# Fitting an antibody to a helical site

A phenylalanine, set among isoleucines, histidines and glutamates, is the most distinctive residue of this largely helical site. The target is listed as angiotensin-converting enzyme 2 from Pentapetalae, possibly a single domain, and the binder was an antibody Fv. Every structure and outcome here was predicted by computer, and none was measured.

Target sequence: MSDSSSQYIHMVQHLIEECIIFNMSQEECMNALSKHANIQPIITSTVWKELEKENKEFFEAYNKKRV

Starting binder: VH: QVQLKESGPGLVAPSQSLSITCTVSGFSVTDYSVNWVRQPPGKGLEWLGMIWASGSTYYNSALKSRLSISKDNSKSQVFLKMNSLHTDDTARYYCARSQLFRLDYWGQGTTLTVSS VL: DIQMTQSPASLSASVGETVTITCRASGNINGNLAWYQQKQGKSPQLLVYYADILADGVPSRFSGSGSGTQYSLKINSLQPEDFGSYYCQHYYGGLYTFGGGTKLEIK

Predicted starting complex, target first:
């Protein structure tokens, strides 16, 4: 992945982290970043799934507590 | 395998500037954020700021006017610069990696003494 | 701005006892709280994140709990290596904030 593509993906990751602070679901985050930051939902969902893969215990707790 | 190591001048006179380097291994600074935290002798931890993987920076608001954080991705190094030093800036300075709202790996820290 | 109040500031206990350290936030932080252990002369080490998730390699005698504005770290059956300082930490909007710390000493 090129440096500019890597920077973009990590910017999306940081925006997802902000969505998590606001207790958003993956779907809510995809909608918000599409609407407010012009990010394709497929990019958001891909990065979200990579975060889940690396942070399994966190996301299990997050999803349970958020409901 | 993940390691962070701070290096700095040790002793600096008041009103001068501090420059500390954090050298990392076992991860890329283009993938993780790196934070600076200090601890005055016998006191608690104080977060100073961080640089995101993207290069964006965030600072402790009380110190923002004196702080600058930058990095060199190719050298795996993160830099802390602090201007207009006071004796109150005497502390142990740490760099630490963050992931999802936590500081998971810390360096050993380096001591800065600000004294005339 | 969220302020973190950690208590007690110091605590004496014997090996084998159970202790609890608390951290109170000035507003709801939704479980976004971590705990660190710092042994004398050493760097801090992550113990717990997201209020109750134990970090890798941390003994199960450590546990975190809490919600909203009040959070606790519990250490069951204290061991000699558990004495040192403990800090809570909150994250919001790119900013990390530490509690004032608790020094846990052997009685």
């Amino acid at each position: 992945m090129s440096d500019s593509s890597s920077q973009y993906i990590h910017m999306v990751q940081h925006l997802i982290e902000e969505c998590i602070i606001f207790n958003m679901s993956q779907e809510e985050c995809m909608n918000a970043l599409s609407k407010h930051a012009n990010i394709q939902p497929i990019i958001t969902s891909t990065v979200w799934k990579e975060l889940e893969k690396e942070n399994k215990e966190f996301f299990e707790a997050y999803n349970k507590k958020r409901v | 395998q993940v390691q962070l190591k701070e290096s700095g001048p040790g002793l600096v006179a008041p009103s001068q500037s501090l420059s500390i380097t954090c050298t990392v291994s076992g991860f890329s600074v283009t993938d993780y954020s790196v934070n600076w935290v200090r601890q005055p002798p016998g006191k608690g931890l104080e977060w100073l700021g961080m640089i995101w993987a993207s290069g964006s920076t965030y600072y402790n608001s009380a110190l923002k006017s004196r702080l600058s954080i930058s990095k060199d991705n190719s050298k795996s190094q993160v830099f802390l610069k602090m201007n207009s030093l006071h004796t109150d800036d005497t502390a142990r300075y740490y760099c630490a990696r963050s992931q999802l709202f936590r500081l998971d790996y810390w360096g050993q820290g380096t001591t800065l003494t600000v004294s005339s | 701005d969220i302020q973190m109040t950690q208590s007690p500031a110091s605590l004496s206990a014997s090996v084998g006892e159970t202790v609890t350290i608390t951290c109170r936030a000035s507003g709801n932080i939704n479980g976004n709280l971590a705990w660190y252990q710092q042994k004398q002369g050493k760097s801090p080490q992550l113990l717990v994140y997201y209020a109750d998730i134990l970090a890798d390699g941390v003994p199960s005698r450590f546990s975190g709990s809490g919600s909203g504005t009040q959070y606790s770290l519990k250490i069951n059956s204290l061991q000699p290596e558990d004495f040192g300082s403990y800090y809570c930490q909150h994250y919001y909007g790119g900013l990390y904030t530490f509690g004032g710390g608790t020094k846990l000493e052997i009685k």

Binder residues carry H: for the heavy chain or L: for the light, numbered sequentially along each; target residues have no prefix. Each trial was compared with the baseline, the best design up to then. Changes came in groups, so explanations are inferences.

## Trial 1

L:Ile53Gly + L:Gly94Arg altered an isoleucine in CDR-L2 that lay against Glu57 and Ala61, and a glycine in CDR-L3 that grazed Glu18. With this pair, predicted association deteriorated sharply. No reliable pose emerged, though lost packing or crowding by arginine could have been responsible.

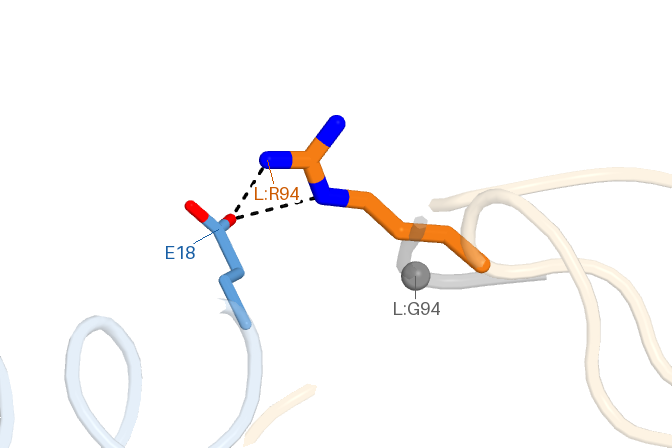
L:Gly94Arg near Glu18, with the old side chain gray, the new one orange and target residues blue, as in all close-ups. The close-ups each come from a single predicted structure, whose polar contacts are dashed; only those that persist from model to model count as bonds in the text.

## Trial 2

H:Ser33Pro + L:Tyr50Asp replaced a CDR-H1 serine without steady contact and a CDR-L2 tyrosine that covered Phe58, Ala61, Tyr62 and Lys65 and made a backbone hydrogen bond to Lys65. The changes hurt predicted binding badly, leaving no dependable pose. Aspartate is a poor cover for an aromatic patch, but proline may also have distorted its loop.

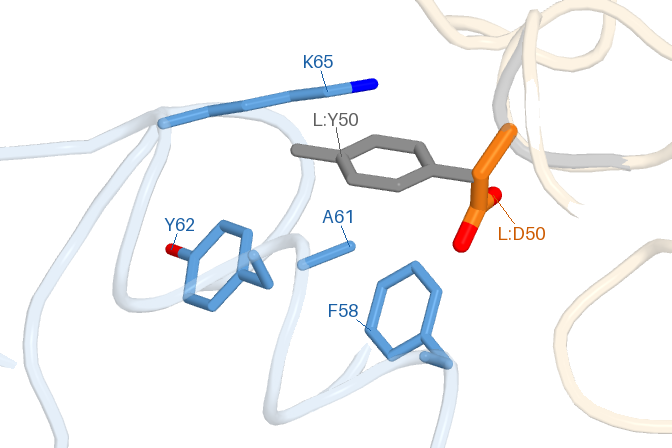
L:Tyr50Asp, laid onto the earlier design's pose, with Phe58, Ala61, Tyr62 and Lys65.

## Trial 3

L:Gly31Asn + L:Tyr92Asp changed a CDR-L1 glycine with no stable contact and a CDR-L3 tyrosine resting on Ile21 and Phe22. Incorporating them boosted predicted affinity, and this became the baseline. L:Asn31 only brushed Lys65, and L:Asp92 only brushed Ile21. These contacts did not explain the gain, but the ring was evidently dispensable.

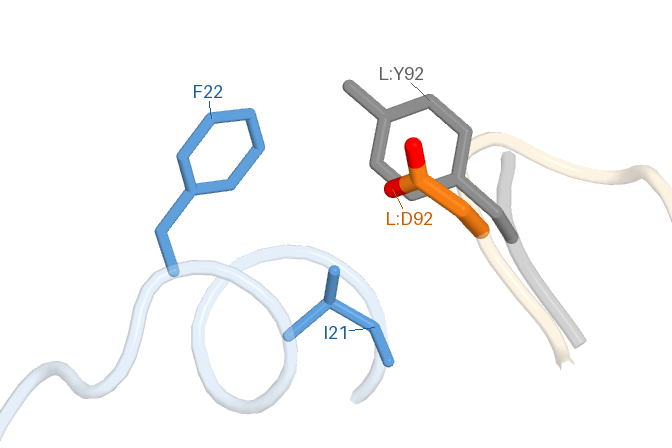
L:Tyr92Asp beside Ile21 and Phe22.

## Trial 4

This trial combined H:Asp31Glu + H:Leu100Trp + L:Asn32Val + L:Tyr50Met. H:Leu100, in CDR-H3, sat against Glu17, Leu51, Asn55, Phe58 and Phe59, with a backbone hydrogen bond to Glu17. H:Asp31 grazed His10 and Gln13, L:Asn32 grazed Ile21, and L:Tyr50 held its aromatic patch.

Modelled association deteriorated greatly, and the binder could not be placed with confidence. Disturbing both residues that packed on Phe58 was a plausible cause.

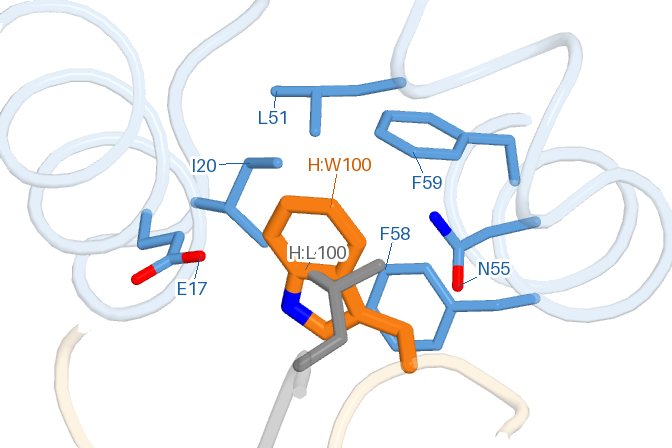
H:Leu100Trp among Glu17, Ile20, Leu51, Asn55, Phe58 and Phe59.

## Trial 5

H:Ser54Arg + H:Phe101Tyr affected a CDR-H2 serine against His10 and a CDR-H3 phenylalanine against Glu17, Ile20 and Ile21. The pair was very harmful to predicted binding, with no trustworthy pose. A hydroxyl may have been costly beside the isoleucines, or arginine too large beside His10.

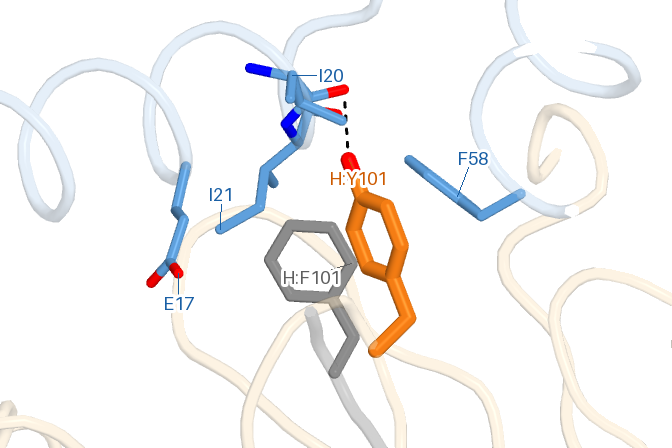
H:Phe101Tyr with Glu17, Ile20, Ile21 and Phe58.

## Trial 6

H:Trp52Glu + H:Gln99Lys replaced a CDR-H2 tryptophan lying on His14 and Glu17, and a CDR-H3 glutamine hydrogen-bonded to Asn55. Incorporating them raised expected affinity, and both were kept.

H:Glu52 hydrogen-bonded to His14, while H:Lys99 lightly touched Glu54 and Asn55. L:Tyr49 gained a hydrogen bond to Glu57, although H:Tyr58 left His14 and L:Tyr91 lost its bond to Glu18. A carboxylate may have suited the histidine better than a bulky ring, and lysine may have complemented the acidic surface.

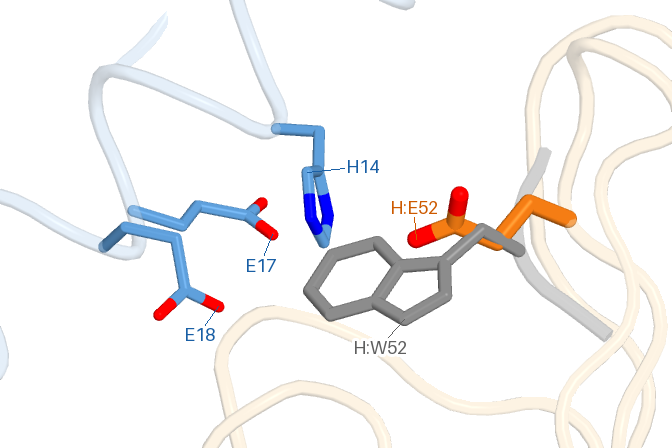
H:Trp52Glu near His14, Glu17 and Glu18.

## Trial 7

Next came H:Thr30Ser + H:Arg102Asp + L:Ala51Thr + L:Leu95Ser. H:Thr30 bonded to His10 through its backbone, H:Arg102 hydrogen-bonded to Asn55, L:Ala51 grazed Lys65, and L:Leu95 had no steady contact. With these changes, predicted association improved, giving a new baseline.

H:Ser30 kept the backbone bond, and the other new residues made no lasting contact. L:Asn31 settled against Lys65 as L:Tyr50 lost its bond there. L:Asp56 no longer sat close to Glu57, perhaps easing repulsion, but the gain had no clear source.

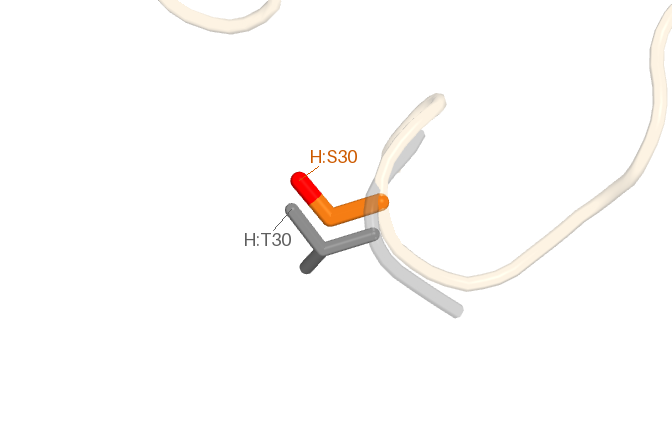
H:Thr30Ser, with no target residue near enough to be drawn.

## Trial 8

L:Ile53Leu + L:Tyr91Asp changed the isoleucine on Glu57 and Ala61 and a CDR-L3 tyrosine on Ile21. The pair was about neutral for predicted binding, and the baseline stood. L:Leu53 retained Ala61, while L:Asp91 scarcely reached Ile21. Both positions seemed to have some latitude, unless opposing effects cancelled.

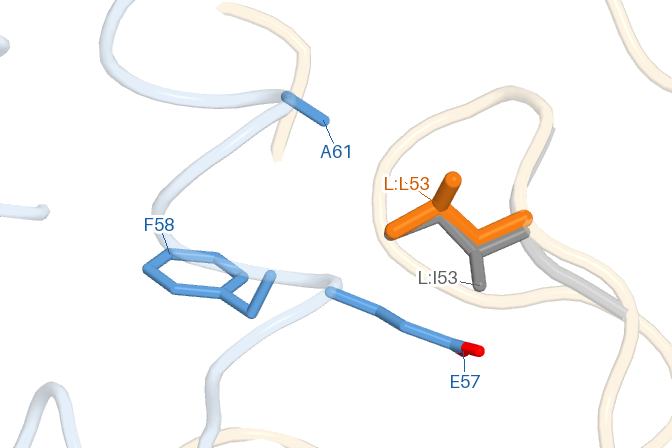
L:Ile53Leu with Glu57, Phe58 and Ala61.

## Trial 9

H:Phe101Leu + L:Gly94Asn replaced the ring now against Glu17, Ile20, Ile21 and Phe58, and the glycine grazing Glu18. Incorporating them increased computed affinity, and both were carried forward.

H:Leu101 kept those contacts except Ile20, and L:Asn94 made no steady contact. H:Leu100 traded Glu17 for Leu51, and L:Tyr50 regained its bond to Lys65. The smaller leucine may have let CDR-H3 seat better, outweighing the loss of the H:Ser30 bond and L:Asn31 packing, and the return of L:Asp56 toward Glu57.

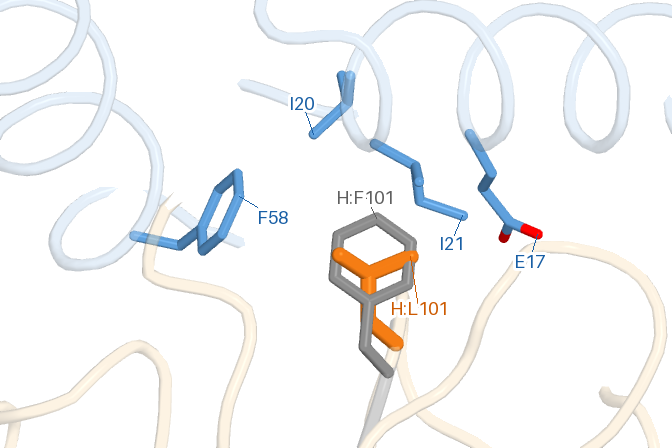
H:Phe101Leu with Glu17, Ile20, Ile21 and Phe58.

## Trial 10

L:Tyr50Met + L:Asp52Tyr altered the tyrosine spanning Phe58, Ala61, Tyr62 and Lys65, and the CDR-L2 aspartate salt-bridged to Lys65. With them, predicted association deteriorated steeply. L:Met50 reached only Phe58 and Tyr62, and L:Tyr52 found no stable partner. Losing both holds on Lys65 probably mattered, and new packing there by L:Asn31 did not compensate.

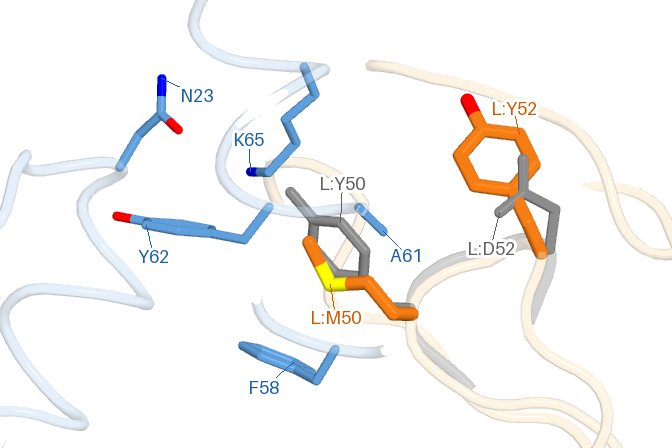
L:Tyr50Met + L:Asp52Tyr with Asn23, Phe58, Ala61, Tyr62 and Lys65.

## Trial 11

H:Ser54His + L:Gly93Leu enlarged the serine on His10 and a CDR-L3 glycine whose backbone hydrogen-bonded to His14. The changes hurt modelled binding and were dropped.

H:His54 spread over Gln7, His10, Met11 and His14, while L:Leu93 met Glu18 and Phe22 but lost the backbone bond. H:Leu100 left Leu51, H:Leu101 left Phe58, and L:Tyr49 lost its bond to Glu57. Added bulk at the edge may have shifted the centre.

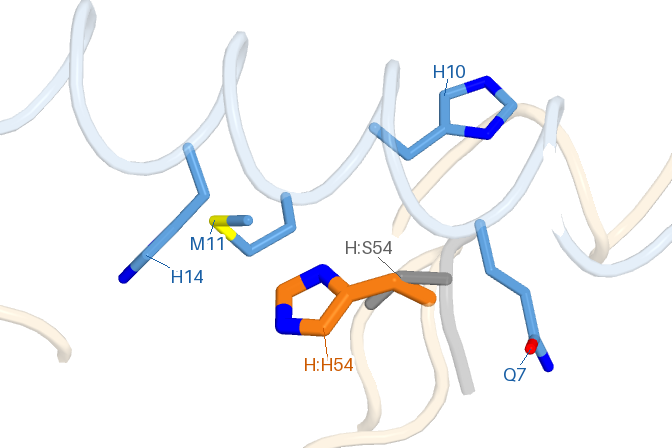
H:Ser54His with Gln7, His10, Met11 and His14.

## Trial 12

H:Leu100Trp + L:Tyr50Arg replaced the leucine on Leu51, Asn55 and Phe58, and the tyrosine reaching from Phe58 to Lys65. Incorporating them greatly reduced predicted affinity.

H:Trp100 added Glu17, Ile20 and Phe59, but H:Leu101 lost Ile21. L:Arg50 kept only Phe58 and Tyr62. Tryptophan may have displaced its neighbour, and arginine may have been repelled by Lys65; new hydrogen bonds from L:Asn32 and L:Tyr91 were not enough.

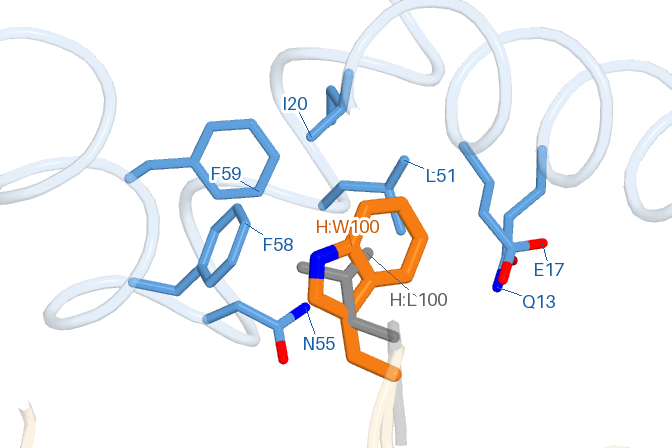
H:Leu100Trp with Gln13, Glu17, Ile20, Leu51, Asn55, Phe58 and Phe59.

## Trial 13

L:Tyr49Lys + L:Gly93His changed the framework tyrosine bonded to Glu57 and the glycine bonded to His14. With this pair, computed association deteriorated severely. L:Lys49 formed no steady contact despite the opposite charge of Glu57. Like leucine before it, L:His93 met Phe22 and lost the His14 bond, suggesting that this backbone contact depended on glycine's small size or flexibility.

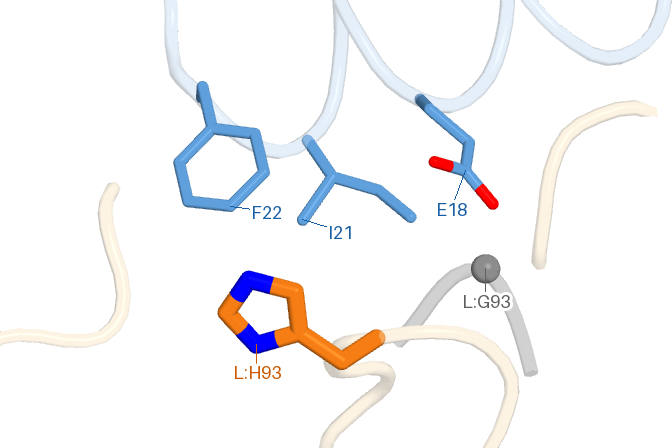
L:Gly93His near Glu18, Ile21 and Phe22.

## Trial 14

L:Asn30Phe + L:Tyr50Trp replaced a CDR-L1 asparagine, which bonded to the Ile21 backbone and lay against Asn23, and the tyrosine on the Phe58 patch. The changes hurt predicted binding heavily.

L:Trp50 preserved the tyrosine's contacts except Ala61, but L:Phe30 merely skimmed Ile21, and L:Tyr49 lost its bond to Glu57. Phenylalanine's side chain cannot replace an amide's hydrogen bond, so the fault need not have been tryptophan's.

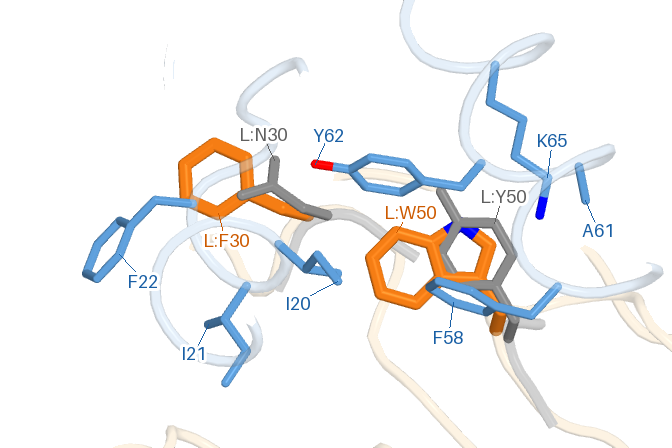
L:Tyr50Trp + L:Asn30Phe with Ile20, Ile21, Phe22, Phe58, Ala61, Tyr62 and Lys65.

## Trial 15

H:Leu100Tyr + H:Leu101Met changed both CDR-H3 leucines, the first on Leu51, Asn55 and Phe58, the second on Glu17, Ile21 and Phe58. Incorporating them lowered expected affinity by a wide margin.

H:Tyr100 gained Glu17 and Phe59 but left Asn55, H:Met101 lost Glu17, and L:Tyr50 lost its backbone bond. As with tryptophan, a ring at H:100 reached further but may have fitted less well.

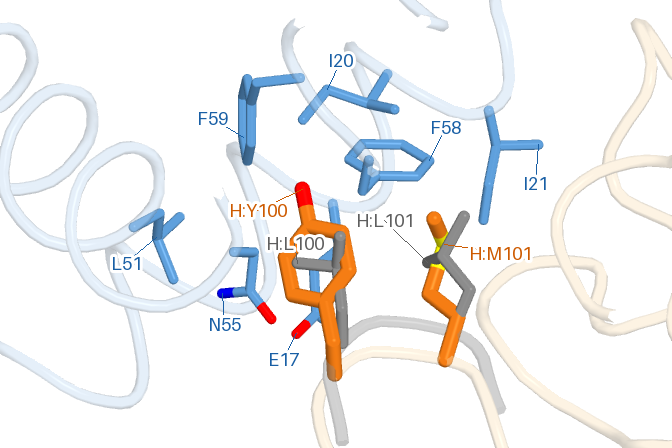
H:Leu100Tyr + H:Leu101Met with Glu17, Ile20, Ile21, Leu51, Asn55, Phe58 and Phe59.

## Trial 16

L:Tyr49Pro + L:Thr51Leu altered the tyrosine bonded to Glu57 and a CDR-L2 threonine grazing Lys65. With them, predicted association deteriorated, and the baseline stayed. L:Pro49, like lysine there, made no steady contact. L:Leu51 packed against Lys65 while L:Tyr50 lost both its packing and its bond there, apparently a poor exchange.

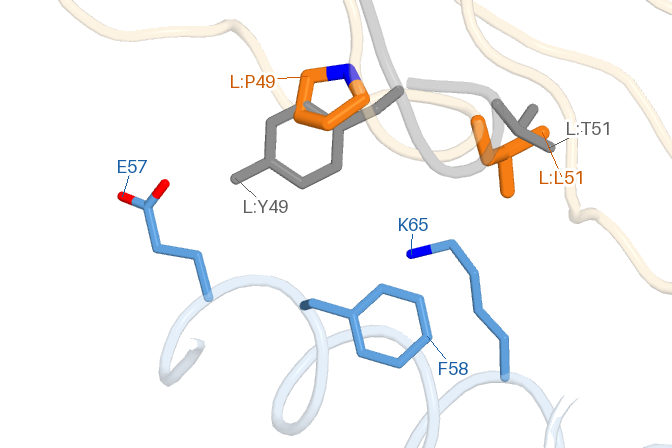
L:Tyr49Pro + L:Thr51Leu with Glu57, Phe58 and Lys65.

## What this target wants

The best design came from trial 9 and also carried the changes of trials 3, 6 and 7. Its interface was modelled with confidence, and it was predicted to bind far better than the start.

Final binder: VH: QVQLKESGPGLVAPSQSLSITCTVSGFSVSDYSVNWVRQPPGKGLEWLGMIEASGSTYYNSALKSRLSISKDNSKSQVFLKMNSLHTDDTARYYCARSKLLDLDYWGQGTTLTVSS VL: DIQMTQSPASLSASVGETVTITCRASGNINNNLAWYQQKQGKSPQLLVYYTDILADGVPSRFSGSGSGTQYSLKINSLQPEDFGSYYCQHYDGNSYTFGGGTKLEIK

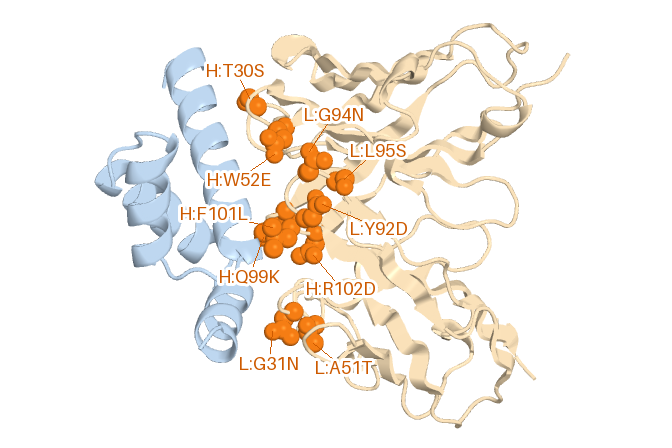
The final complex, with the target pale blue, the binder pale orange and side chains that differ from the start as orange spheres.

The predictions favored a compact nonpolar centre around Phe58: leucines at H:100 and H:101, reaching Leu51 and Ile21 respectively, and tyrosine at L:50 extending over Ala61 and Tyr62 to Lys65. Every trial that replaced H:Leu100 or L:Tyr50 fared far worse, though always with other changes present. L:53 accepted isoleucine or leucine against Ala61.

Around that centre, they favored well-placed polar partners: L:Asp52 for Lys65, L:Tyr49 for Glu57, L:Asn30 for the Ile21 backbone and H:Lys99 for the Glu54 backbone. In the final model, His14 was hydrogen-bonded by H:Glu52, H:Tyr58 and the backbone of L:Gly93, while the small H:Ala53 and H:Ser54 lay against His10.

The predictions argued against rings at H:100, bulk at H:54 or L:93, and giving up the polar contacts to Lys65, Glu57 or the Ile21 backbone. Larger side chains often touched more of this target without improving predicted binding.